# A nanobody against a PAD1/JAB1 superfamily protease

The target was a metal-dependent protease of the PAD1/JAB1 superfamily from Nitrososphaerota, or possibly one domain of it.

Target sequence: MNILVLGGNTRELLSSHAAASEPHESCALLFGDEQEDRTVVREVYPARNADESPVSFSISPEELIRGYVKAGEMGLDVVGIFHSHPSSEAAPSGKDRQYMITNPVPWLIYSGIDGSFRAYILDGDIAEIRVC

The binder was a nanobody, numbered here sequentially along its chain.

Starting sequence: QVQLQESGGGLVQAGGSLRLSCAKSGRTSSNYNMGWFRQAPGKEREFVAAILLLGGYTNYADSVKGRFTILRDKGMNTAYLQMNSLEPEDTAVYYCAAGRGVEWTVESIDFWGQGTQVTVSS

The predicted pose of the binder on its target:
């Protein structure tokens, strides 16, 4: 899998969610489907950052389960995790990297500094993938 | 396509323990939750245990709670079923299963392993 496709108004929804959460990191689950060479995001499921922190995030167990249930109700899969960096680049921090190891789905990161979206997967090591 | 390969089955005395392993491979293996089902002779395939990809949360059939533990490695490529305090009623073919949701029925499973026999003697 080499490409994460952001369908519809996904970018607008996520950037607005990030702005509304500042100065804290925002987070969301990404719903969609996996194809042979790409993952297509079709819906955004905003989540509360249980850390309430400008430099880290977490999603509660209860909210993760609700996310899986909601995705199933919509005929979609949970295909990735989103979070924002209000004051840094869209690259995984040390804390992000640890969380990625135990949650090995595509990760989408948004930077409040430059408005960029960058995506990463765990394929042996953490590798950047293309966002379309 | 996801491919599932079980190992670790065999013959064990009642009260004993076994650990089953299931290796997940394939081009699109990252989105699947993993679990175990079993089928005793003459019976329908039934849910045993599952572990979610995100968060690592587990679910167990009532008949195995407290005796079986499902585990995963960090890469989510291998799931394990640690079976303790085994009883003759646990005798079955155990199937590794992969699915995308949190509903663990035979109909909700996308991929199955070939199965591994567990036989518990009295």
């Amino acid at each position: 899998m080499n490409i994460l496709v952001l369908g519809g108004n996904t970018r607008e929804l996520l950037s607005s969610h990030a702005a509304a959460s500042e100065p804290h990191e925002s987070c969301a689950l990404l719903f969609g489907d996996e194809q042979e060479d790409r993952t297509v995001v079709r819906e955004v499921y905003p989540a509360r950052n249980a850390d309430e922190s400008p430099v880290s995030f977490s999603i509660s167990p209860e909210e993760l389960i609700r996310g899986y249930v909601k995705a199933g109700e919509m005929g979609l899969d949970v295909v990735g995790i989103f979070h924002s960096h209000p004051s840094s680049e869209a690259a995984p921090s040390g804390k992000d990297r640890q969380y990625m190891i135990t949650n090995p789905v595509p990760w989408l990161i948004y930077s409040g500094i430059d408005g960029s979206f960058r995506a990463y997967i765990l394929d042996g090591d953490i590798a950047e993938i293309r966002v379309c | 396509q996801v491919q599932l390969q079980e190992s670790g089955g065999g013959l064990v005395q009642a009260g004993g323990s076994l650990r089953l392993s299931c290796a997940k491979s394939g081009r699109t293996s990252s989105n699947y939750n993993m679990g175990w089902f079993r089928q005793a002779p003459g019976k329908e395939r039934e849910f045993v245990a599952a572990i979610l990809l995100l968060g690592g949360y587990t679910n167990y059939a009532d008949s195995v709670k407290g005796r079986f533990t499902i585990l995963r490695d960090k890469g989510m490529n291998t799931a394990y079923l640690q079976m303790n305090s085994l009883e003759p009623e646990d005798t079955a073919v155990y199937y590794c299963a992969a699915g995308r949701g949190v509903e663990w029925t035979v109909e909700s499973i996308d991929f199955w392993g070939q199965g591994t026999q567990v036989t518990v003697s009295s």

The target's site ran from a helix bearing Pro61, Leu64 and Tyr68, across Ile81, to a loop bearing Asn103, Pro104 and Val105, with acidic Glu34 and Asp77 nearby. Nothing was measured in a laboratory: both the structures and the effect of each change were computed predictions. Each candidate carried several replacements in the binder and was compared with the reference, the best design up to then.

## CDR2 and the hydrophobic patch

The predicted binding call for L53Q, L54Y and R100E was a large loss. The binder's Leu53 had rested on target Pro104 and Val105, Leu54 had lain among Leu64, Tyr68, Ile81, Asn103 and Val105, and Arg100 had formed a salt bridge with Asp77. The candidate could not be placed reliably. Added polarity, extra bulk and a reversed charge were all plausible causes.

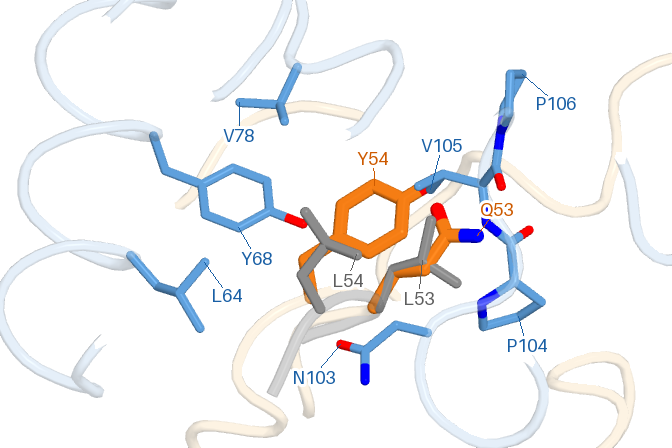
L54Y and L53Q, laid onto the reference pose near target Leu64, Tyr68 and Val105, with old side chains gray, new ones orange and target residues blue. Only one of the repeated predictions is pictured each time, with dashes for its possible hydrogen bonds; the text follows the consensus of the predictions, so the two can differ.

Predicted binding after N33D and L54Q deteriorated sharply, and no dependable pose emerged. The binder's Asn33 had touched target Tyr68. Aspartate brought a charge to that ring, while glutamine put an amide into the largely nonpolar surroundings of binder position 54, where shedding water would probably go unrewarded.

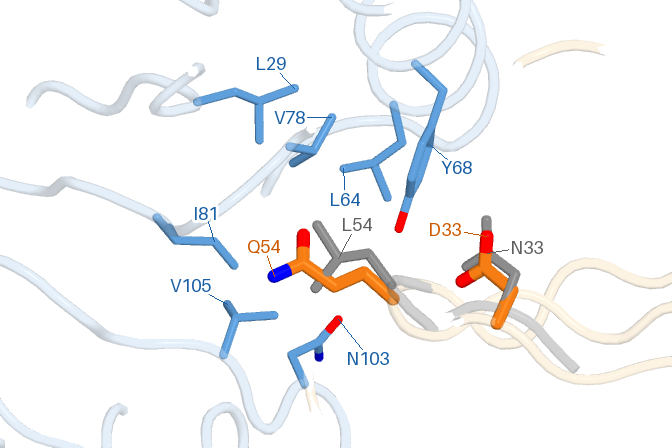
L54Q and N33D, laid onto the reference pose near target Leu64, Tyr68 and Ile81.

Carrying L53Y and L54Y, the binder was impaired in predicted binding relative to the reference. Both leucines had packed against target Val105. Their replacements, whose contacts were uncertain, may have been too large to share that surface.

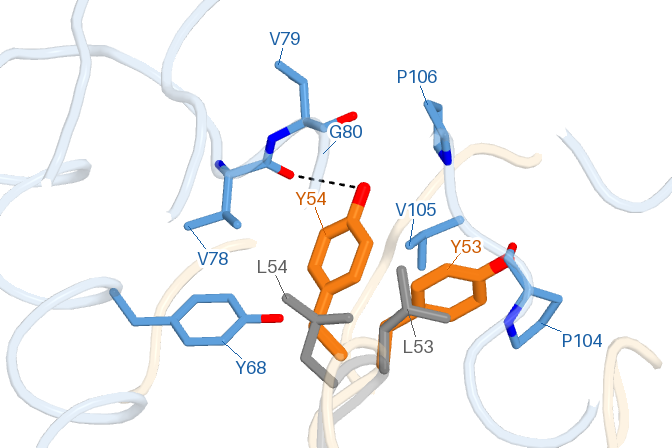
L54Y and L53Y near target Tyr68, Pro104 and Val105.

With L52P and L54I, modelled binding went down steeply, leaving no trustworthy pose. The binder's Leu52 had leaned on target Tyr68. Proline restricts the backbone and isoleucine branches close to it, so either could have distorted CDR2, whose main chain had hydrogen-bonded to target Tyr68 and Asn103.

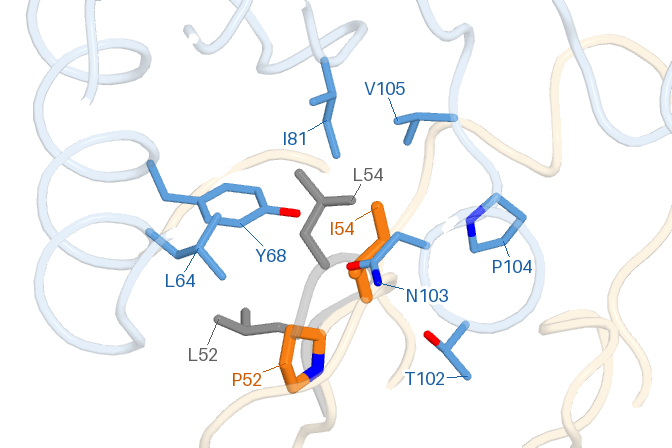
L54I and L52P, laid onto the reference pose near target Leu64, Tyr68 and Asn103.

## Around the target's Tyr68 and Asp77

Where R100K and V102N were made, the expected affinity slipped, and the binding geometry became uncertain. Lysine kept the positive charge facing target Asp77 but lacked arginine's broad hydrogen-bonding group. Asparagine made the binder's position 102 polar where valine had touched target Tyr68. Either change could have been responsible.

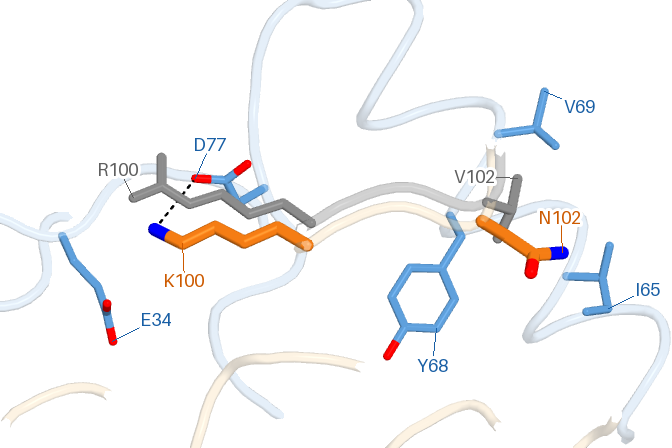
R100K and V102N near target Asp77, Tyr68 and Ile65.

The computed call for N33E and L52F was a loss. Both original side chains had contacted target Tyr68, and a carboxylate and a bulky ring may have fitted poorly there, although the model offered no firm pose to show it.

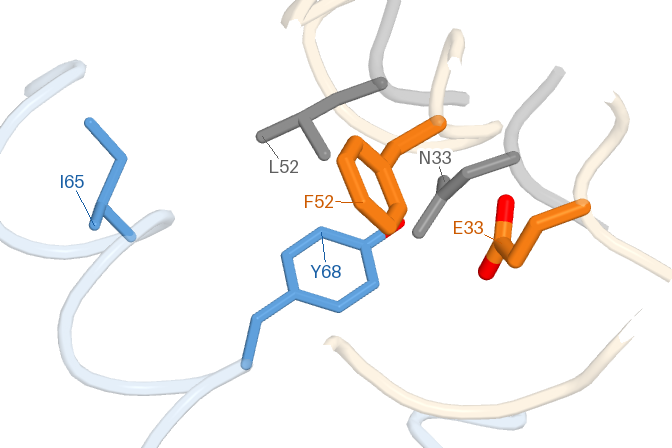
L52F and N33E beside target Ile65 and Tyr68.

## The CDR2 tip and its neighbours

Predicted binding after S30R and G55F improved. Like the serine before it, the binder's Arg30 made only glancing contact, here with target Glu34. Gly55 had offered just a backbone hydrogen bond to target Asn103; phenylalanine kept it and packed against target Phe57, Ile59, Ile81 and Tyr99. Binder Tyr57 also gained target Ser60, while binder Leu52 left Tyr68. Filling a nonpolar recess seemed the likeliest benefit, though it was not tested alone. Both replacements entered the reference.

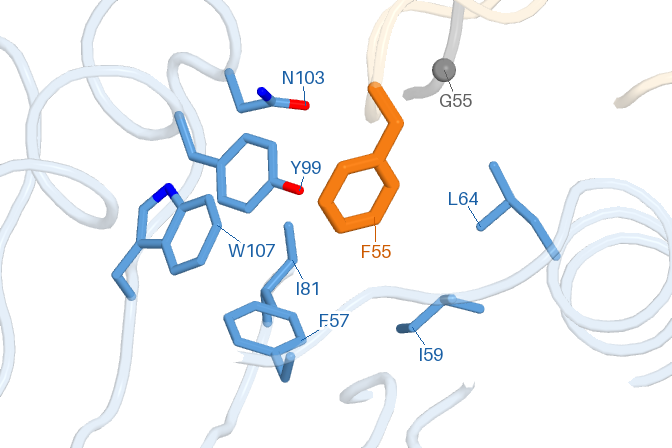
G55F among target Phe57, Ile59, Ile81, Tyr99 and Asn103.

Carrying L53H and Y57M, the binder was improved in predicted binding over that reference. Leu53 had touched target Pro104, whereas histidine packed against Tyr68 and Val78 and hydrogen-bonded to Tyr68 and the Val78 backbone. Its compact polar ring apparently suited these partners in a way that glutamine and tyrosine may not have. Methionine gave up binder Tyr57's hydrogen bond to the target's Ile59 backbone but lay along Pro61, Leu64 and Ile65 of the helix. Both replacements were carried forward.

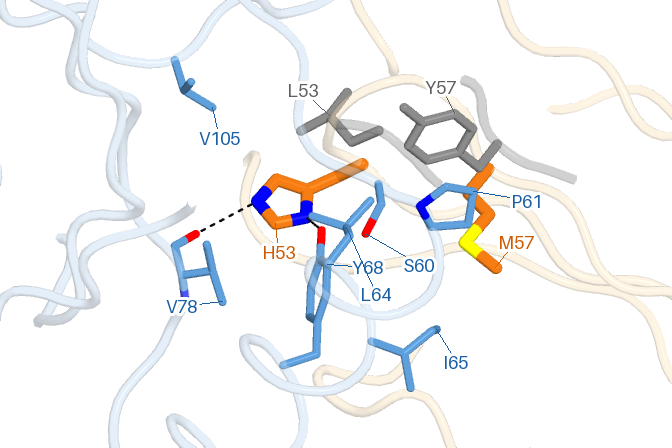
L53H and Y57M near target Pro61, Leu64, Ile65, Tyr68 and Val78.

With N33R and F55Y, modelled binding fell heavily, and no reliable complex was found. The binder's Asn33 had by then only grazed target Tyr68, while Phe55 sat against Leu64 and Ile81. Tyrosine may have forced a hydroxyl into that nonpolar space, or the long, charged arginine may have crowded the interface.

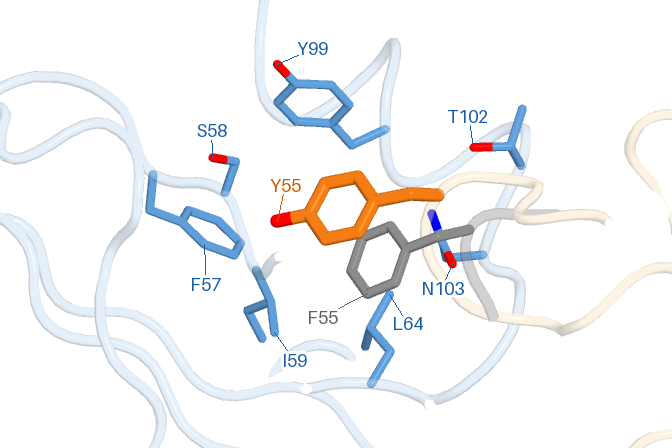
F55Y near target Phe57, Ile59, Leu64 and Tyr99.

## CDR1 and the acidic edge

Where R30V and N31Q were made, the expected affinity dropped a long way. In the reference, binder Arg30 formed a salt bridge with target Glu34 and packed against Val105; valine scarcely reached Glu34. Asn31 had rested on target Val79, but glutamine merely brushed Pro104 and Val105. Binder His53 also lost its packing against Val78, so CDR1 and part of CDR2 seemed to have loosened together.

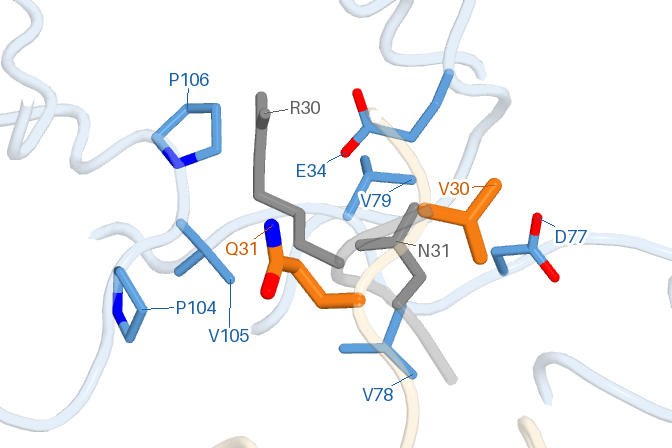
R30V and N31Q near target Glu34, Val79, Pro104 and Val105.

The predicted call for N31I and L52I was a large loss. The binder's Ile31 kept target Val79 and added Val105, while Ile52 kept Tyr68 but lost Leu64. Binder Arg30 switched its salt bridge from Glu34 to Asp77, and His53 lost its hydrogen bond to Tyr68. The added nonpolar contact apparently did not repay these rearrangements.

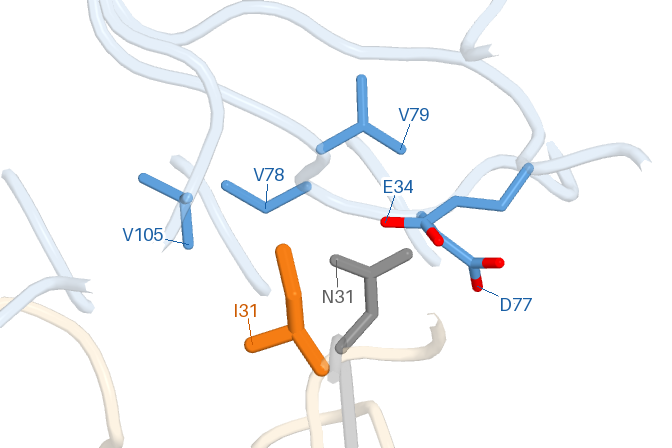
N31I near target Glu34, Asp77, Val79 and Val105.

Computed binding after R30I and F55N deteriorated greatly, with no convincing pose. Isoleucine could not reproduce binder Arg30's salt bridge to target Glu34, and small, polar asparagine was probably a poor substitute for a phenyl ring against target Leu64 and Ile81.

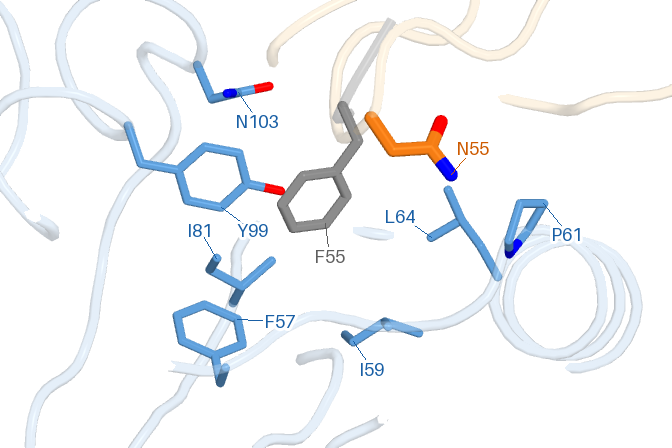
F55N near target Phe57, Ile59, Leu64 and Ile81.

## The helix face and the adjoining recess

Carrying L52F and V102E, the binder was severely impaired in predicted binding. Its Phe52 touched target Tyr68 but not Leu64, which leucine had also reached. Its Glu102 traded target Ile65 for Val69 while staying on Tyr68, placing a charge on a hydrophobic helix face, probably at a cost. Binder Arg30 also lost its salt bridge to Glu34.

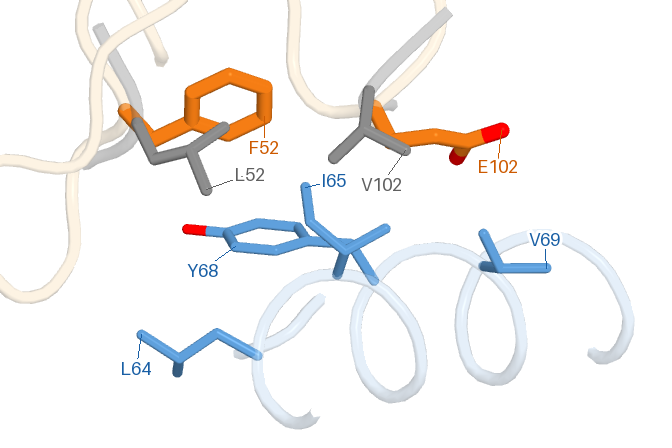
V102E and L52F against target Leu64, Ile65, Tyr68 and Val69.

With L54F and F55L, modelled binding went down sharply. The binder's Phe54 reached more of the target than leucine had, including Leu29, Val78 and Gly80. However, Leu55 exchanged target Ile81 for Tyr99, and binder His53 lost both its hydrogen bond and its packing with Tyr68. The exchange preserved composition, which suggested that the placement of the ring mattered more than overall hydrophobicity.

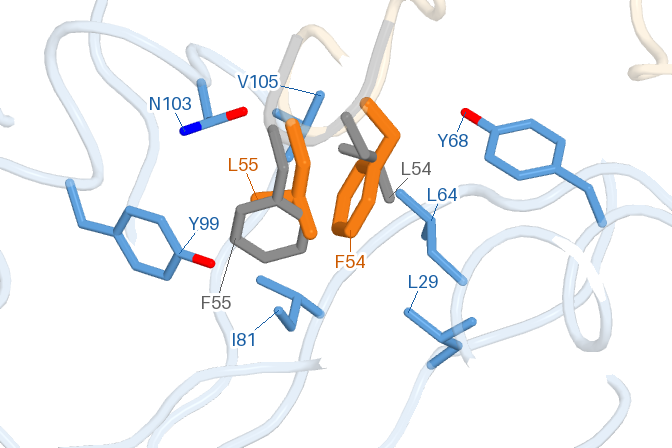
L54F and F55L among target Leu29, Leu64, Tyr68, Ile81 and Tyr99.

Where L52V, L54Y and R100P were made, the expected affinity slid far below the reference, and the pose was unresolved. Valine shortened a side chain that had spanned target Leu64 and Tyr68, tyrosine enlarged one seated on Ile81 and Val105, and proline removed the charge paired with Asp77. Their separate costs could not be told apart.

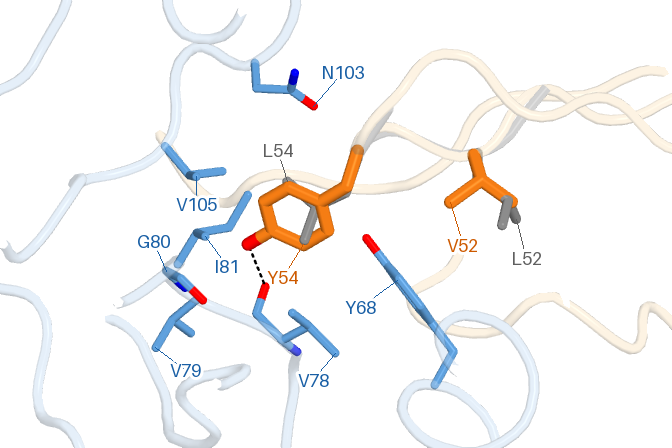
L54Y and L52V near target Tyr68, Ile81 and Val105.

## CDR1 along the Glu34 strand

The predicted call for R27S, N31H and M57L was a gain. The binder's Arg27 had held no steady contact, whereas serine touched target Glu36. His31 left Val79 and hydrogen-bonded to target Glu34 and Asp77, with a further backbone bond to Glu34. Leu57 kept methionine's helix contacts. Binder Thr28 reached Gln35, and Arg30 gave up its salt bridge and Val105 contact for target Ile121 and the Leu122 backbone. A better seating of CDR1 was the likely explanation, and all three replacements were kept.

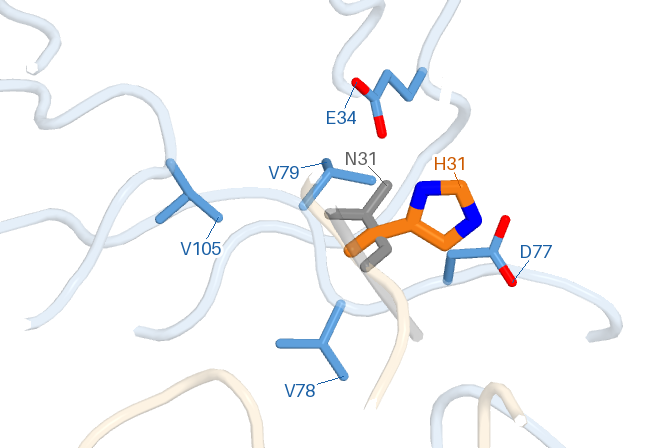
N31H near target Glu34, Asp77 and Val79.

Predicted binding after S27N and H31I deteriorated. The binder's Asn27 did not hold target Glu36. Ile31 packed against Glu34, Asp77 and Val79 but made none of histidine's hydrogen bonds. Binder Ser29 gained a bond to Glu34, but Thr28 and Arg30 lost packing along that strand. The acidic pair seemed to prefer a suitably shaped hydrogen-bond donor, and the reference stayed unchanged.

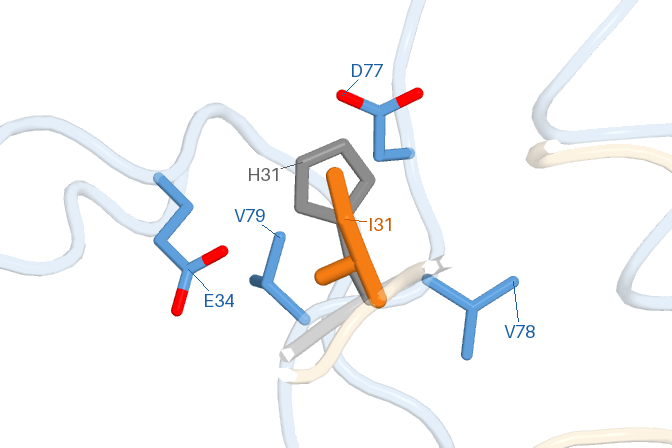
H31I near target Glu34, Asp77 and Val79.

## The interface as a whole

The best design carried R27S, S30R, N31H, L53H, G55F and Y57L relative to the start. It was predicted to bind far better than the starting nanobody, through a confidently modelled interface.

Final sequence: QVQLQESGGGLVQAGGSLRLSCAKSGSTSRHYNMGWFRQAPGKEREFVAAILHLFGLTNYADSVKGRFTILRDKGMNTAYLQMNSLEPEDTAVYYCAAGRGVEWTVESIDFWGQGTQVTVSS

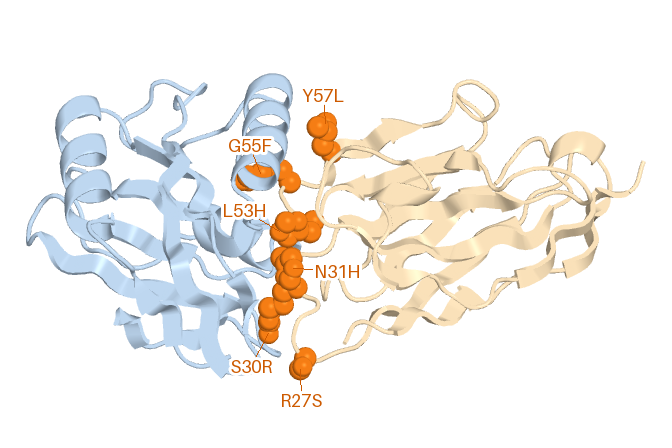
The final complex, with the target pale blue, the binder pale orange and side chains that differ from the start as orange spheres.

Because replacements always came in groups, the preferences of single positions remained inferences. At the centre, the predictions favored a closely fitted CDR2: Leu54 on target Ile81 and Val105, Phe55 in the recess lined by target Phe57, Ile59, Leu64 and Ile81, and His53 bonded to target Tyr68 and the Val78 backbone. Along the target's helix they favored aliphatic side chains, namely the binder's Leu52, Leu57 and Val102.

At the acidic edge they favored hydrogen-bond donors: binder His31 between target Glu34 and Asp77, Arg100 paired with Asp77, and Arg30 reaching the backbone of Pro104 and Leu122, with a small serine at binder position 27. The binder's framework residues Arg72, Lys74 and Met76, never varied, met target Ile101, Thr102 and Pro104.

The predictions argued against replacing the binder's Leu52 or Leu54, even with close relatives, and against a polar or smaller side chain in place of Phe55. They also disfavored charge at binder positions 33 and 102, branched nonpolar residues at 30 and 31, and the loss of Arg100.